Target, a phage-related transcriptional regulator from Rickettsia: MSDKHIIEYQGKPAFVVLPFNEYQELINFKKRHITDEELYLEGIAKNEEYFPEELVQKILSGENPIKVYREYRGLSQEQLATKIGKTKQYISAIEKGSRTGTIDTLKKLSTVLNIDLDML

Starting nanobody (VHH): EVQLVESGGGVVQPGRSLRLSCAASGFTISDYGMHWVRQAPGKGLEWIGWILYRGRTYYNPSLKSLVTISRDDSTNTLYLQMNSLRAEDTAIYYCARTGFDSGGGFDIYWGKGTLVTVSS

Predicted complex (target, then binder):
Amino acid sequence: MSDKHIIEYQGKPAFVVLPFNEYQELINFKKRHITDEELYLEGIAKNEEYFPEELVQKILSGENPIKVYREYRGLSQEQLATKIGKTKQYISAIEKGSRTGTIDTLKKLSTVLNIDLDML
Amino acid sequence: EVQLVESGGGVVQPGRSLRLSCAASGFTISDYGMHWVRQAPGKGLEWIGWILYRGRTYYNPSLKSLVTISRDDSTNTLYLQMNSLRAEDTAIYYCARTGFDSGGGFDIYWGKGTLVTVSS
Repeated sequence: MSDKHIIEYQGKPAFVVLPFNEYQELINFKKRHITDEELYLEGIAKNEEYFPEELVQKILSGENPIKVYREYRGLSQEQLATKIGKTKQYISAIEKGSRTGTIDTLKKLSTVLNIDLDML
Repeated sequence: EVQLVESGGGVVQPGRSLRLSCAASGFTISDYGMHWVRQAPGKGLEWIGWILYRGRTYYNPSLKSLVTISRDDSTNTLYLQMNSLRAEDTAIYYCARTGFDSGGGFDIYWGKGTLVTVSS
């Protein structure tokens, strides 16, 4: 049985007295979960952080993952190239499979596209 | 030659658990993304989940609490653990490999599938 006391106001629960350690646990739990929840909700609102089932279906159909994630983020090849310091032609070659990116380039791509590096 | 051979399917009673295997040959399983996908009779493909080459997993949200994907690098085998099986889990289960080849092209290899029938 927890060491809590419920204080009523007008016949309804209004306040509770908790041991300080339980209060700290609740605040830490809420802080941790609100942060994760905020990121999740921002993704949903922008349609960017939804788990990539739609994107995985495109990958499983044979589309290049870099192209799939670039289009999901709403970026043109030119825009993506600019963000990583490359040309549009460089991005086009990677997406067509005629060029393999360096590890440094792949790290930049994963950062700009906000994906795990091993998704590439 | 790349080959994926699923096994462990069969007839199982509702409420039971089942572990499927996908034996890989011709490549090292930890160098690629590996997926489980299923197809129920008369339905389209339903993606189950993905294990990335560094071991991080992603799941279809509707199945997340019911399935676990793992792999054993020493036996070059991918696994799908399924719990609390129901009649609606009756399907052909496939494993698939995604990844880039040495020329920079993106490839997908599919297994033959293994049938799971959940029936009383």

The site combined a largely helical stretch of the target around Phe51, Val56 and Leu60, the segment from Gly62 to Pro65, and the C-terminal end, where acidic Asp116 and Asp118 lie beside nonpolar Met119 and Leu120. The starting binder met the first region largely through framework residues and CDR1, the second through CDR3, and the aspartates through CDR2. Numbering is sequential along each chain and follows no antibody scheme.

All structures and binding effects described here were computed, and none was measured. Each mutation was made in the binder's running best, initially the starting sequence.

## Design 1: G104V

G104V in CDR3 left predicted binding about the same. Gly104 had grazed target Gly97 and Thr100, and valine only brushed Thr100. The binder shifted, so that its Trp47 gained contact with target Leu60 while its Phe100 lost target Asn64, changes that may have offset each other. Glycine was retained.

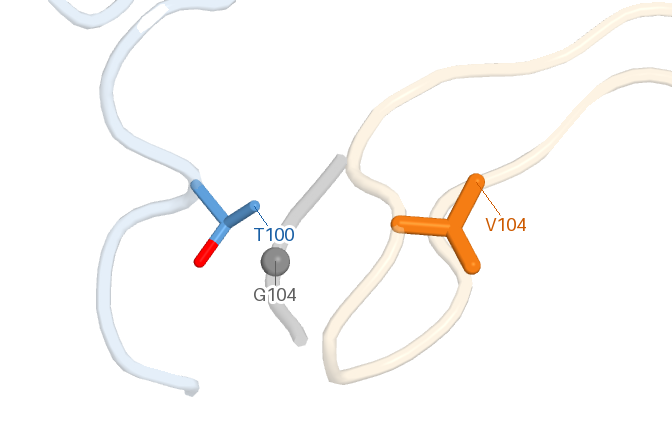
G104V near target Thr100, with the old binder laid onto the new pose; the old side chain is gray, the new one orange and target residues blue. In every panel, a dashed line is a polar contact in that particular model; the text goes by what most predictions agree on, which may be fewer bonds.

## Design 2: Y59R

The predicted effect of Y59R in CDR2 was neutral, and the running best stood. Tyr59 had only skimmed target Phe51, and arginine found no steady partner, so this side chain probably contributed little.

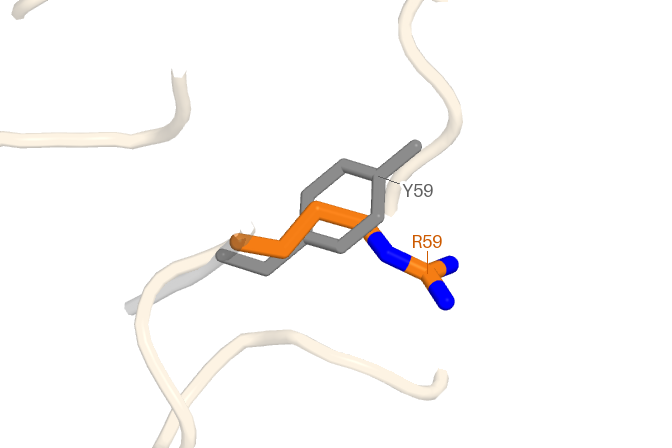
Y59R, with no target residue close enough to be drawn.

## Design 3: R54D

R54D in CDR2 gave a poorer predicted binder and was dropped. Arg54 had rested against target Asp118 and hydrogen-bonded to it through its own backbone. The variant could not be placed reliably, plausibly because the new carboxylate was repelled by this acidic patch.

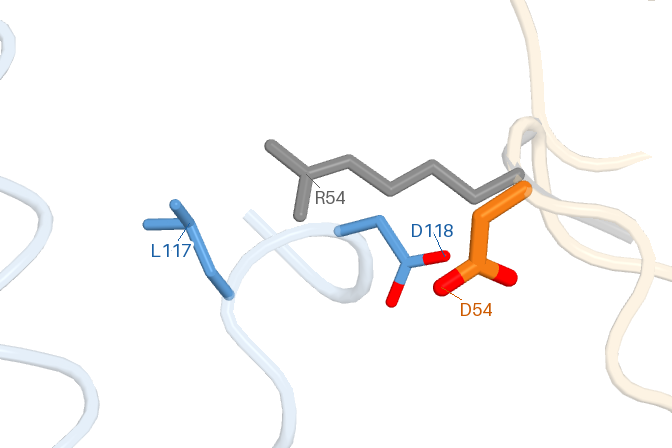
R54D laid onto the earlier design's pose, with target Leu117 and Asp118.

## Design 4: G103R

With G103R in CDR3, the design performed about as well in silico as the running best, which stayed in place. Gly103 had lightly touched target Gly97. Arginine reached along the target loop from Gly97 to Thr100, but its contacts were all glancing, apparently too loose to matter.

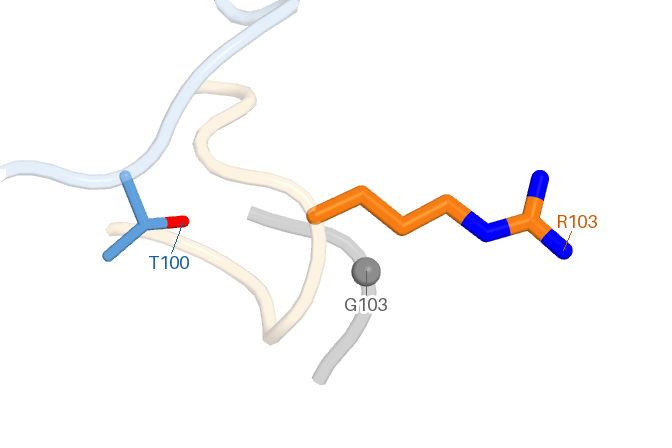
G103R near target Thr100, with the old binder laid onto the new pose.

## Design 5: L52N

L52N in CDR2 was predicted to impair binding and was not kept. Leu52 had lain against target Asp118 and Met119, whereas the asparagine variant had no dependable binding mode. The two side chains are similar in size, which suggested that leucine's nonpolar surface mattered.

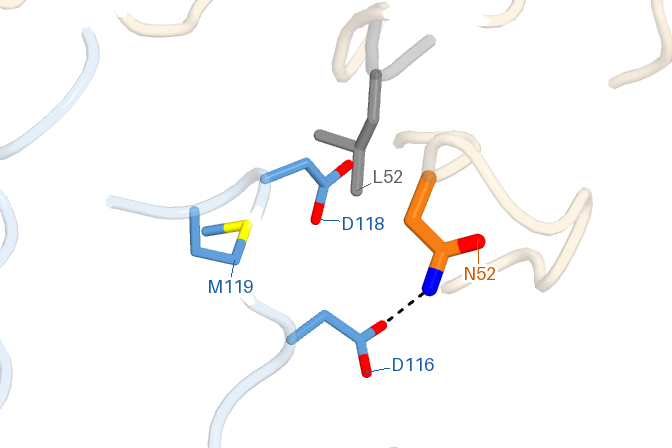
L52N with target Asp116, Asp118 and Met119.

## Design 6: H35T

The CDR1 mutation H35T underperformed in silico, so histidine stayed. Its ring had pressed against target Leu60. The shorter threonine may have left a gap there, although the modelled complex was too uncertain to show it.

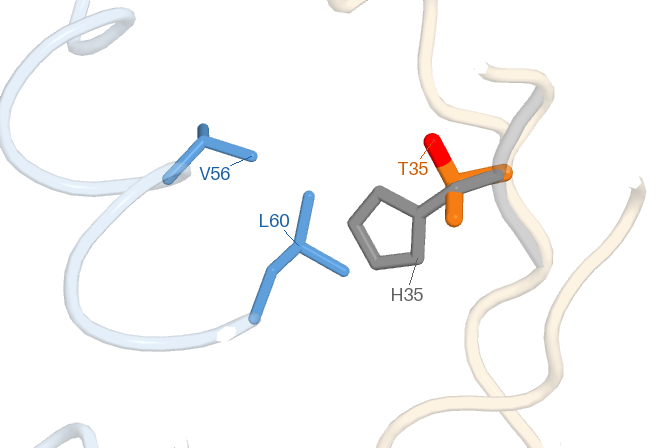
H35T laid onto the earlier design's pose, with target Val56 and Leu60.

## Design 7: W50I

W50I in CDR2 gave a far better predicted binder and became the running best. Trp50 had contacted target Val56 and Met119, while isoleucine sat against target Phe51. Binder Val37 and Trp47 both gained contact with target Leu60, and binder Tyr58 traded target Met119 for target Tyr50. The bulky indole may have held the surfaces apart, with a smaller hydrophobic group letting the framework settle onto the helix.

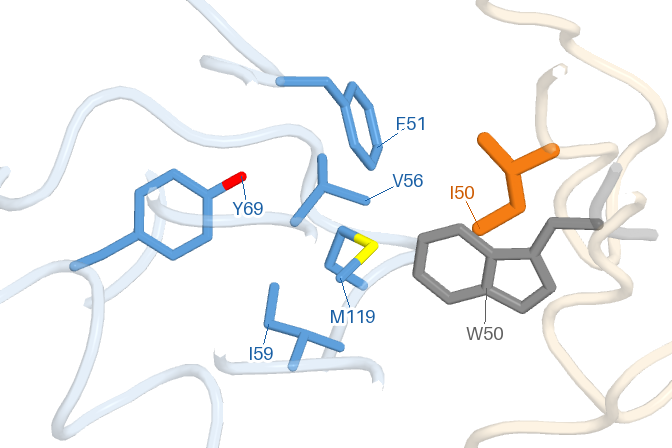
W50I with target Phe51, Val56, Ile59, Tyr69 and Met119.

## Design 8: F100N

The predicted effect of F100N in CDR3 was strongly negative, and the mutation was discarded. Phe100 had nestled against target Asn64, Pro65 and Leu120, bridging two parts of the site. With asparagine, no reliable complex emerged. A small polar amide probably could not replace the ring against proline and leucine.

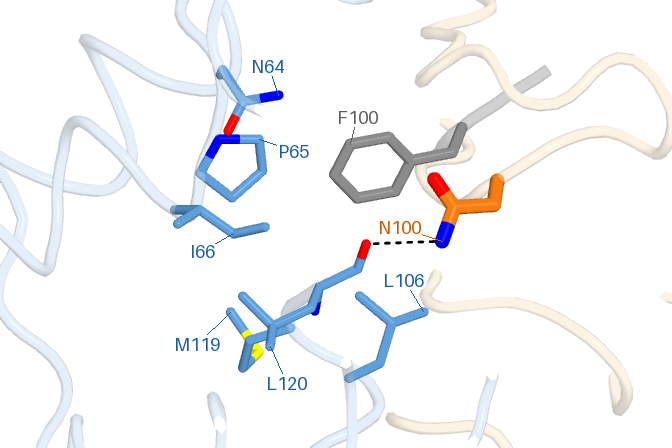
F100N with target Asn64, Pro65, Ile66, Leu106, Met119 and Leu120.

## Design 9: Y53R

Y53R in CDR2 was predicted to improve binding and joined W50I in the running best. Tyr53 had simply leaned on target Asp118. Arginine kept that contact and added a salt bridge to the carboxylate and a hydrogen bond to the same residue's backbone, a likely source of the gain. Elsewhere, the backbone of binder Gly104 gained a hydrogen bond to target Thr100, and that of binder Tyr59 lost one to target Asn47.

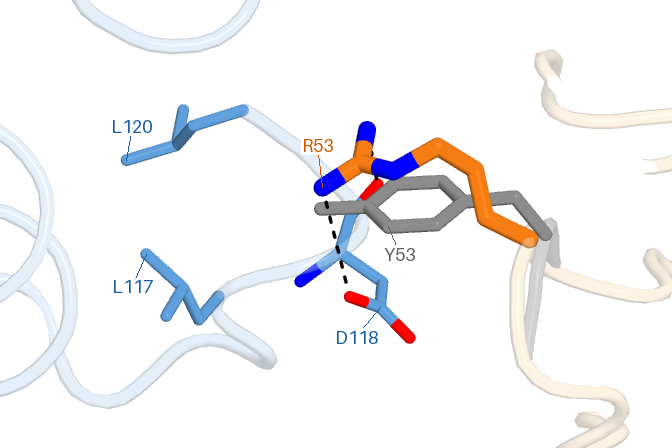
Y53R with target Leu117, Asp118 and Leu120.

## Design 10: R53Q

R53Q underperformed the running best in silico, and arginine was retained. Glutamine still touched target Asp118 and hydrogen-bonded to its backbone, but could not form the salt bridge. Binder Leu52 also lost target Met119, and binder Gly104 lost its bond to target Thr100. With both tyrosine and glutamine trailing arginine, positive charge appeared to be the useful feature.

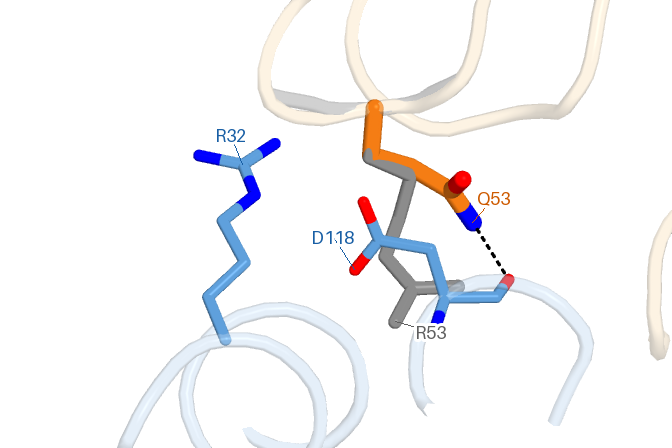
R53Q with target Arg32 and Asp118, the old binder laid onto the new pose.

## Design 11: Y58H

Y58H in CDR2 made little difference to predicted binding and was not carried forward. Like tyrosine, histidine contacted target Phe51 and hydrogen-bonded to target Asp116, though its packing moved from Asp116 to target Tyr50. Backbone hydrogen bonds from binder Leu45 to target Gln57 and from binder Arg54 to target Asp118 were lost. Either polar ring seemed able to fill the role.

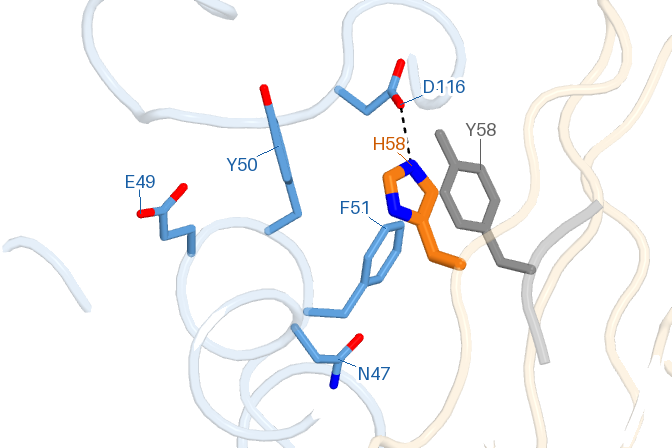
Y58H with target Asn47, Glu49, Tyr50, Phe51 and Asp116.

## Design 12: F100W

The F100W design was a poorer predicted binder, so phenylalanine stayed. Tryptophan kept target Asn64 and Pro65 but lost Leu120, and the binder moved. Its Tyr58 and Tyr59 gained contacts with target Asn47, while its Arg56, Gly104 and Phe106 lost interactions with target Asp116, Thr100 and Glu63, respectively. Taken with F100N, this suggested a space that suited a phenyl ring and accommodated an indole only by rearrangement.

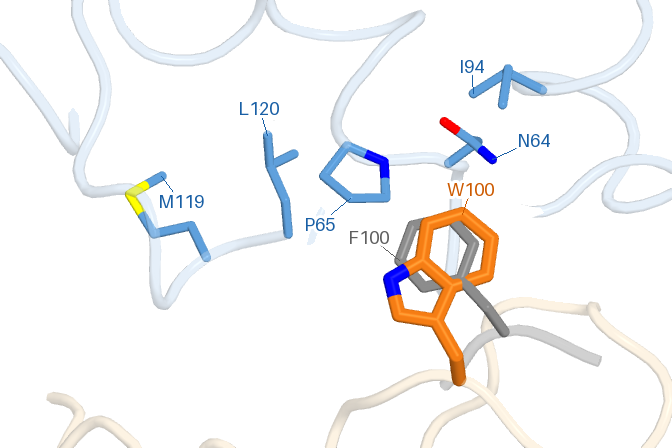
F100W with target Asn64, Pro65, Ile94, Met119 and Leu120.

## Design 13: F106L

F106L in CDR3 was predicted to impair binding severely and was dropped. Phe106 had covered target Ile59 and the whole stretch from Gly62 to Pro65. The leucine variant's placement was uncertain. Hydrophobicity alone seemed insufficient, perhaps because a broad, flat ring lies along a loop better than a branched chain does.

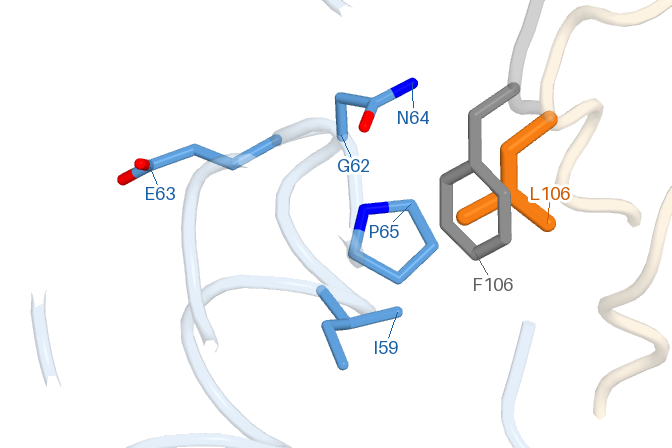
F106L with target Ile59, Gly62, Glu63, Asn64 and Pro65.

## Design 14: I108V

I108V in CDR3 outperformed the running best in silico and was carried forward with W50I and Y53R. Valine, one carbon smaller, rested on target Leu60 just as isoleucine had. Binder Trp47 lost contact with target Leu60, and binder Leu52 with target Met119. These contacts did not explain the improvement.

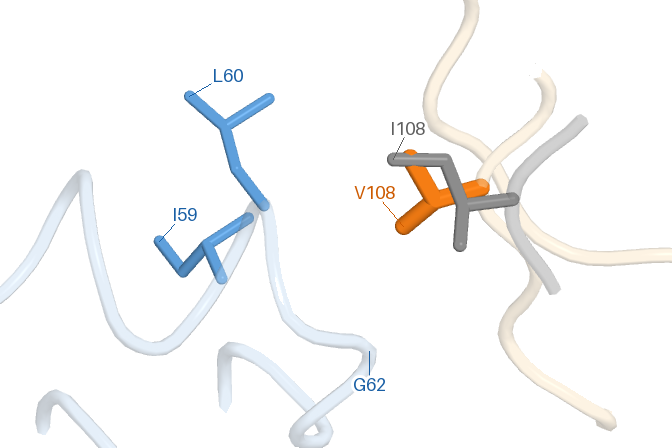
I108V with target Ile59, Leu60 and Gly62.

## Design 15: G104A

G104A produced a far poorer predicted binder and was not kept. Gly104 had brushed target Ile94, Gly97, Arg99 and Thr100, of which alanine grazed only Gly97. As the binder shifted, its Arg53 moved a hydrogen bond from the backbone of target Asp118 to that of Leu117, its Tyr58 lost the bond to target Asp116, and its Phe106 lost target Asn64. New contacts of binder Trp47 with target Glu53 and binder Leu52 with target Met119 did not compensate.

Size alone could not account for this, since the larger valine had been tolerated in the starting sequence. The loop may have depended on glycine's flexibility only in this later background.

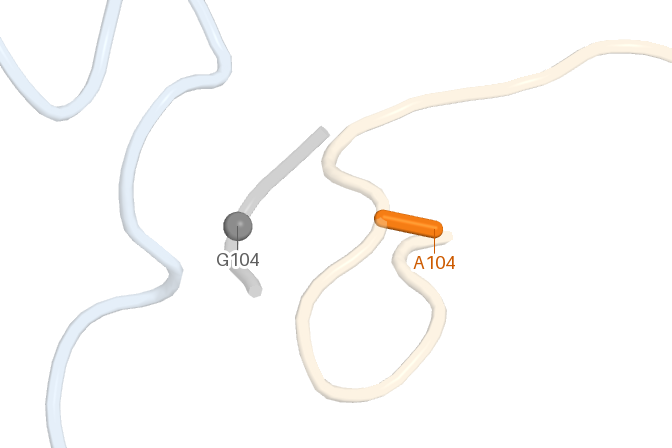
G104A, with the old binder laid onto the new pose and no target residue close enough to be drawn.

## Design 16: L52Y

For L52Y the predicted effect was negative, and leucine remained. Leu52 had contacted target Asp116 and Asp118, whereas tyrosine met Asp118 and Met119 in a shifted complex. Binder Trp47 and Ile50 both lost target Phe51, and the hydrogen bond from binder Arg53 moved from the backbone of target Asp118 to that of Leu120. Binder Trp47 gained a backbone hydrogen bond to target Glu53, and binder Pro61 reached target Tyr50. Together with L52N, this pointed to a preference for a medium-sized aliphatic side chain.

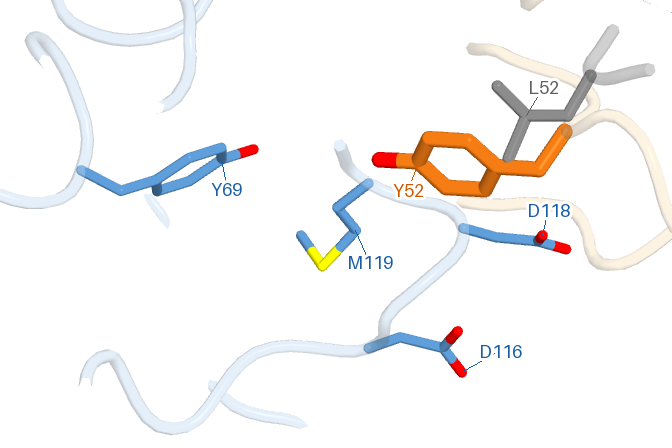
L52Y with target Tyr69, Asp116, Asp118 and Met119.

## Design 17: I29L

Predicted binding was essentially unchanged by I29L in CDR1, and the running best stood. Neither side chain made steady contact with the target. The salt bridge from binder Arg56 to target Asp116 disappeared without evident cost, suggesting that it was dispensable.

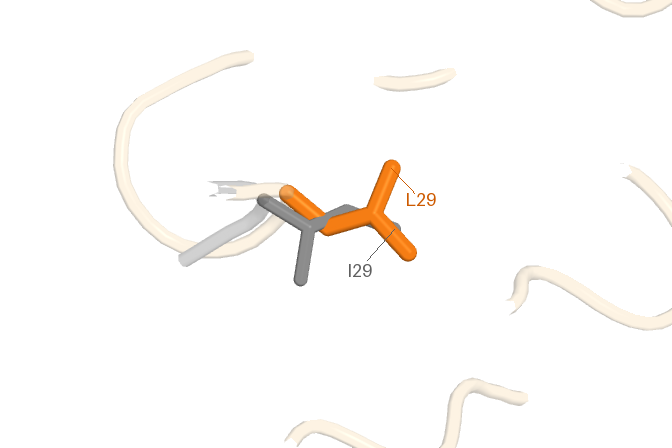
I29L, with no target residue near enough to be drawn.

## The best design and what the target wants

The best design overall carried W50I, Y53R and I108V, and was a far better predicted binder than the start, with a confidently modelled interface.

Final sequence: EVQLVESGGGVVQPGRSLRLSCAASGFTISDYGMHWVRQAPGKGLEWIGIILRRGRTYYNPSLKSLVTISRDDSTNTLYLQMNSLRAEDTAIYYCARTGFDSGGGFDVYWGKGTLVTVSS

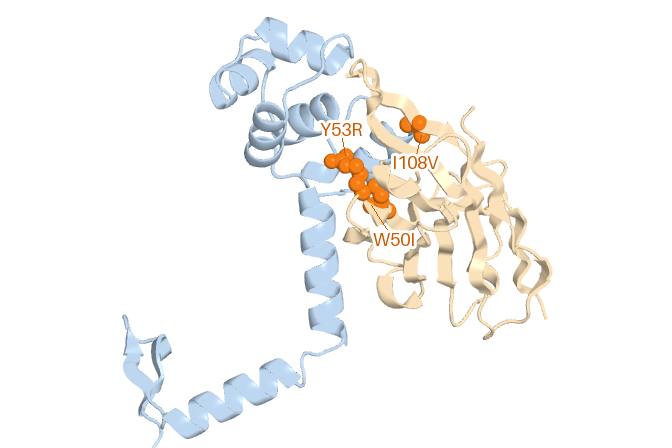
The final complex, with the target pale blue, the binder pale orange and the side chains that differ from the start as orange spheres.

Along the target's helical stretch, the predictions favored hydrophobic side chains of modest size. Isoleucine at binder position 50, against target Phe51, gave the largest gain, and valine was preferred to isoleucine at 108. Binder His35, Val108 and Trp110 gathered around target Leu60. Around target Pro65, the predictions favored phenyl rings at binder positions 100 and 106.

At the target's acidic end, they favored positive charge, with binder Arg53 and Arg54 both forming salt bridges to target Asp118 in the final model. Beside these, they favored leucine at binder position 52 and accepted tyrosine or histidine at 58, each hydrogen-bonding to target Asp116.

In the binder, the predictions argued against an acidic residue at 54, a neutral one at 53, small polar residues at 35, 52 or 100, leucine at 106, and oversized rings at 50, 52 or 100. They also favored keeping Gly104 in the final background. The mutations tried at binder positions 29, 59 and 103, which had at most glancing contact with the target, made little predicted difference.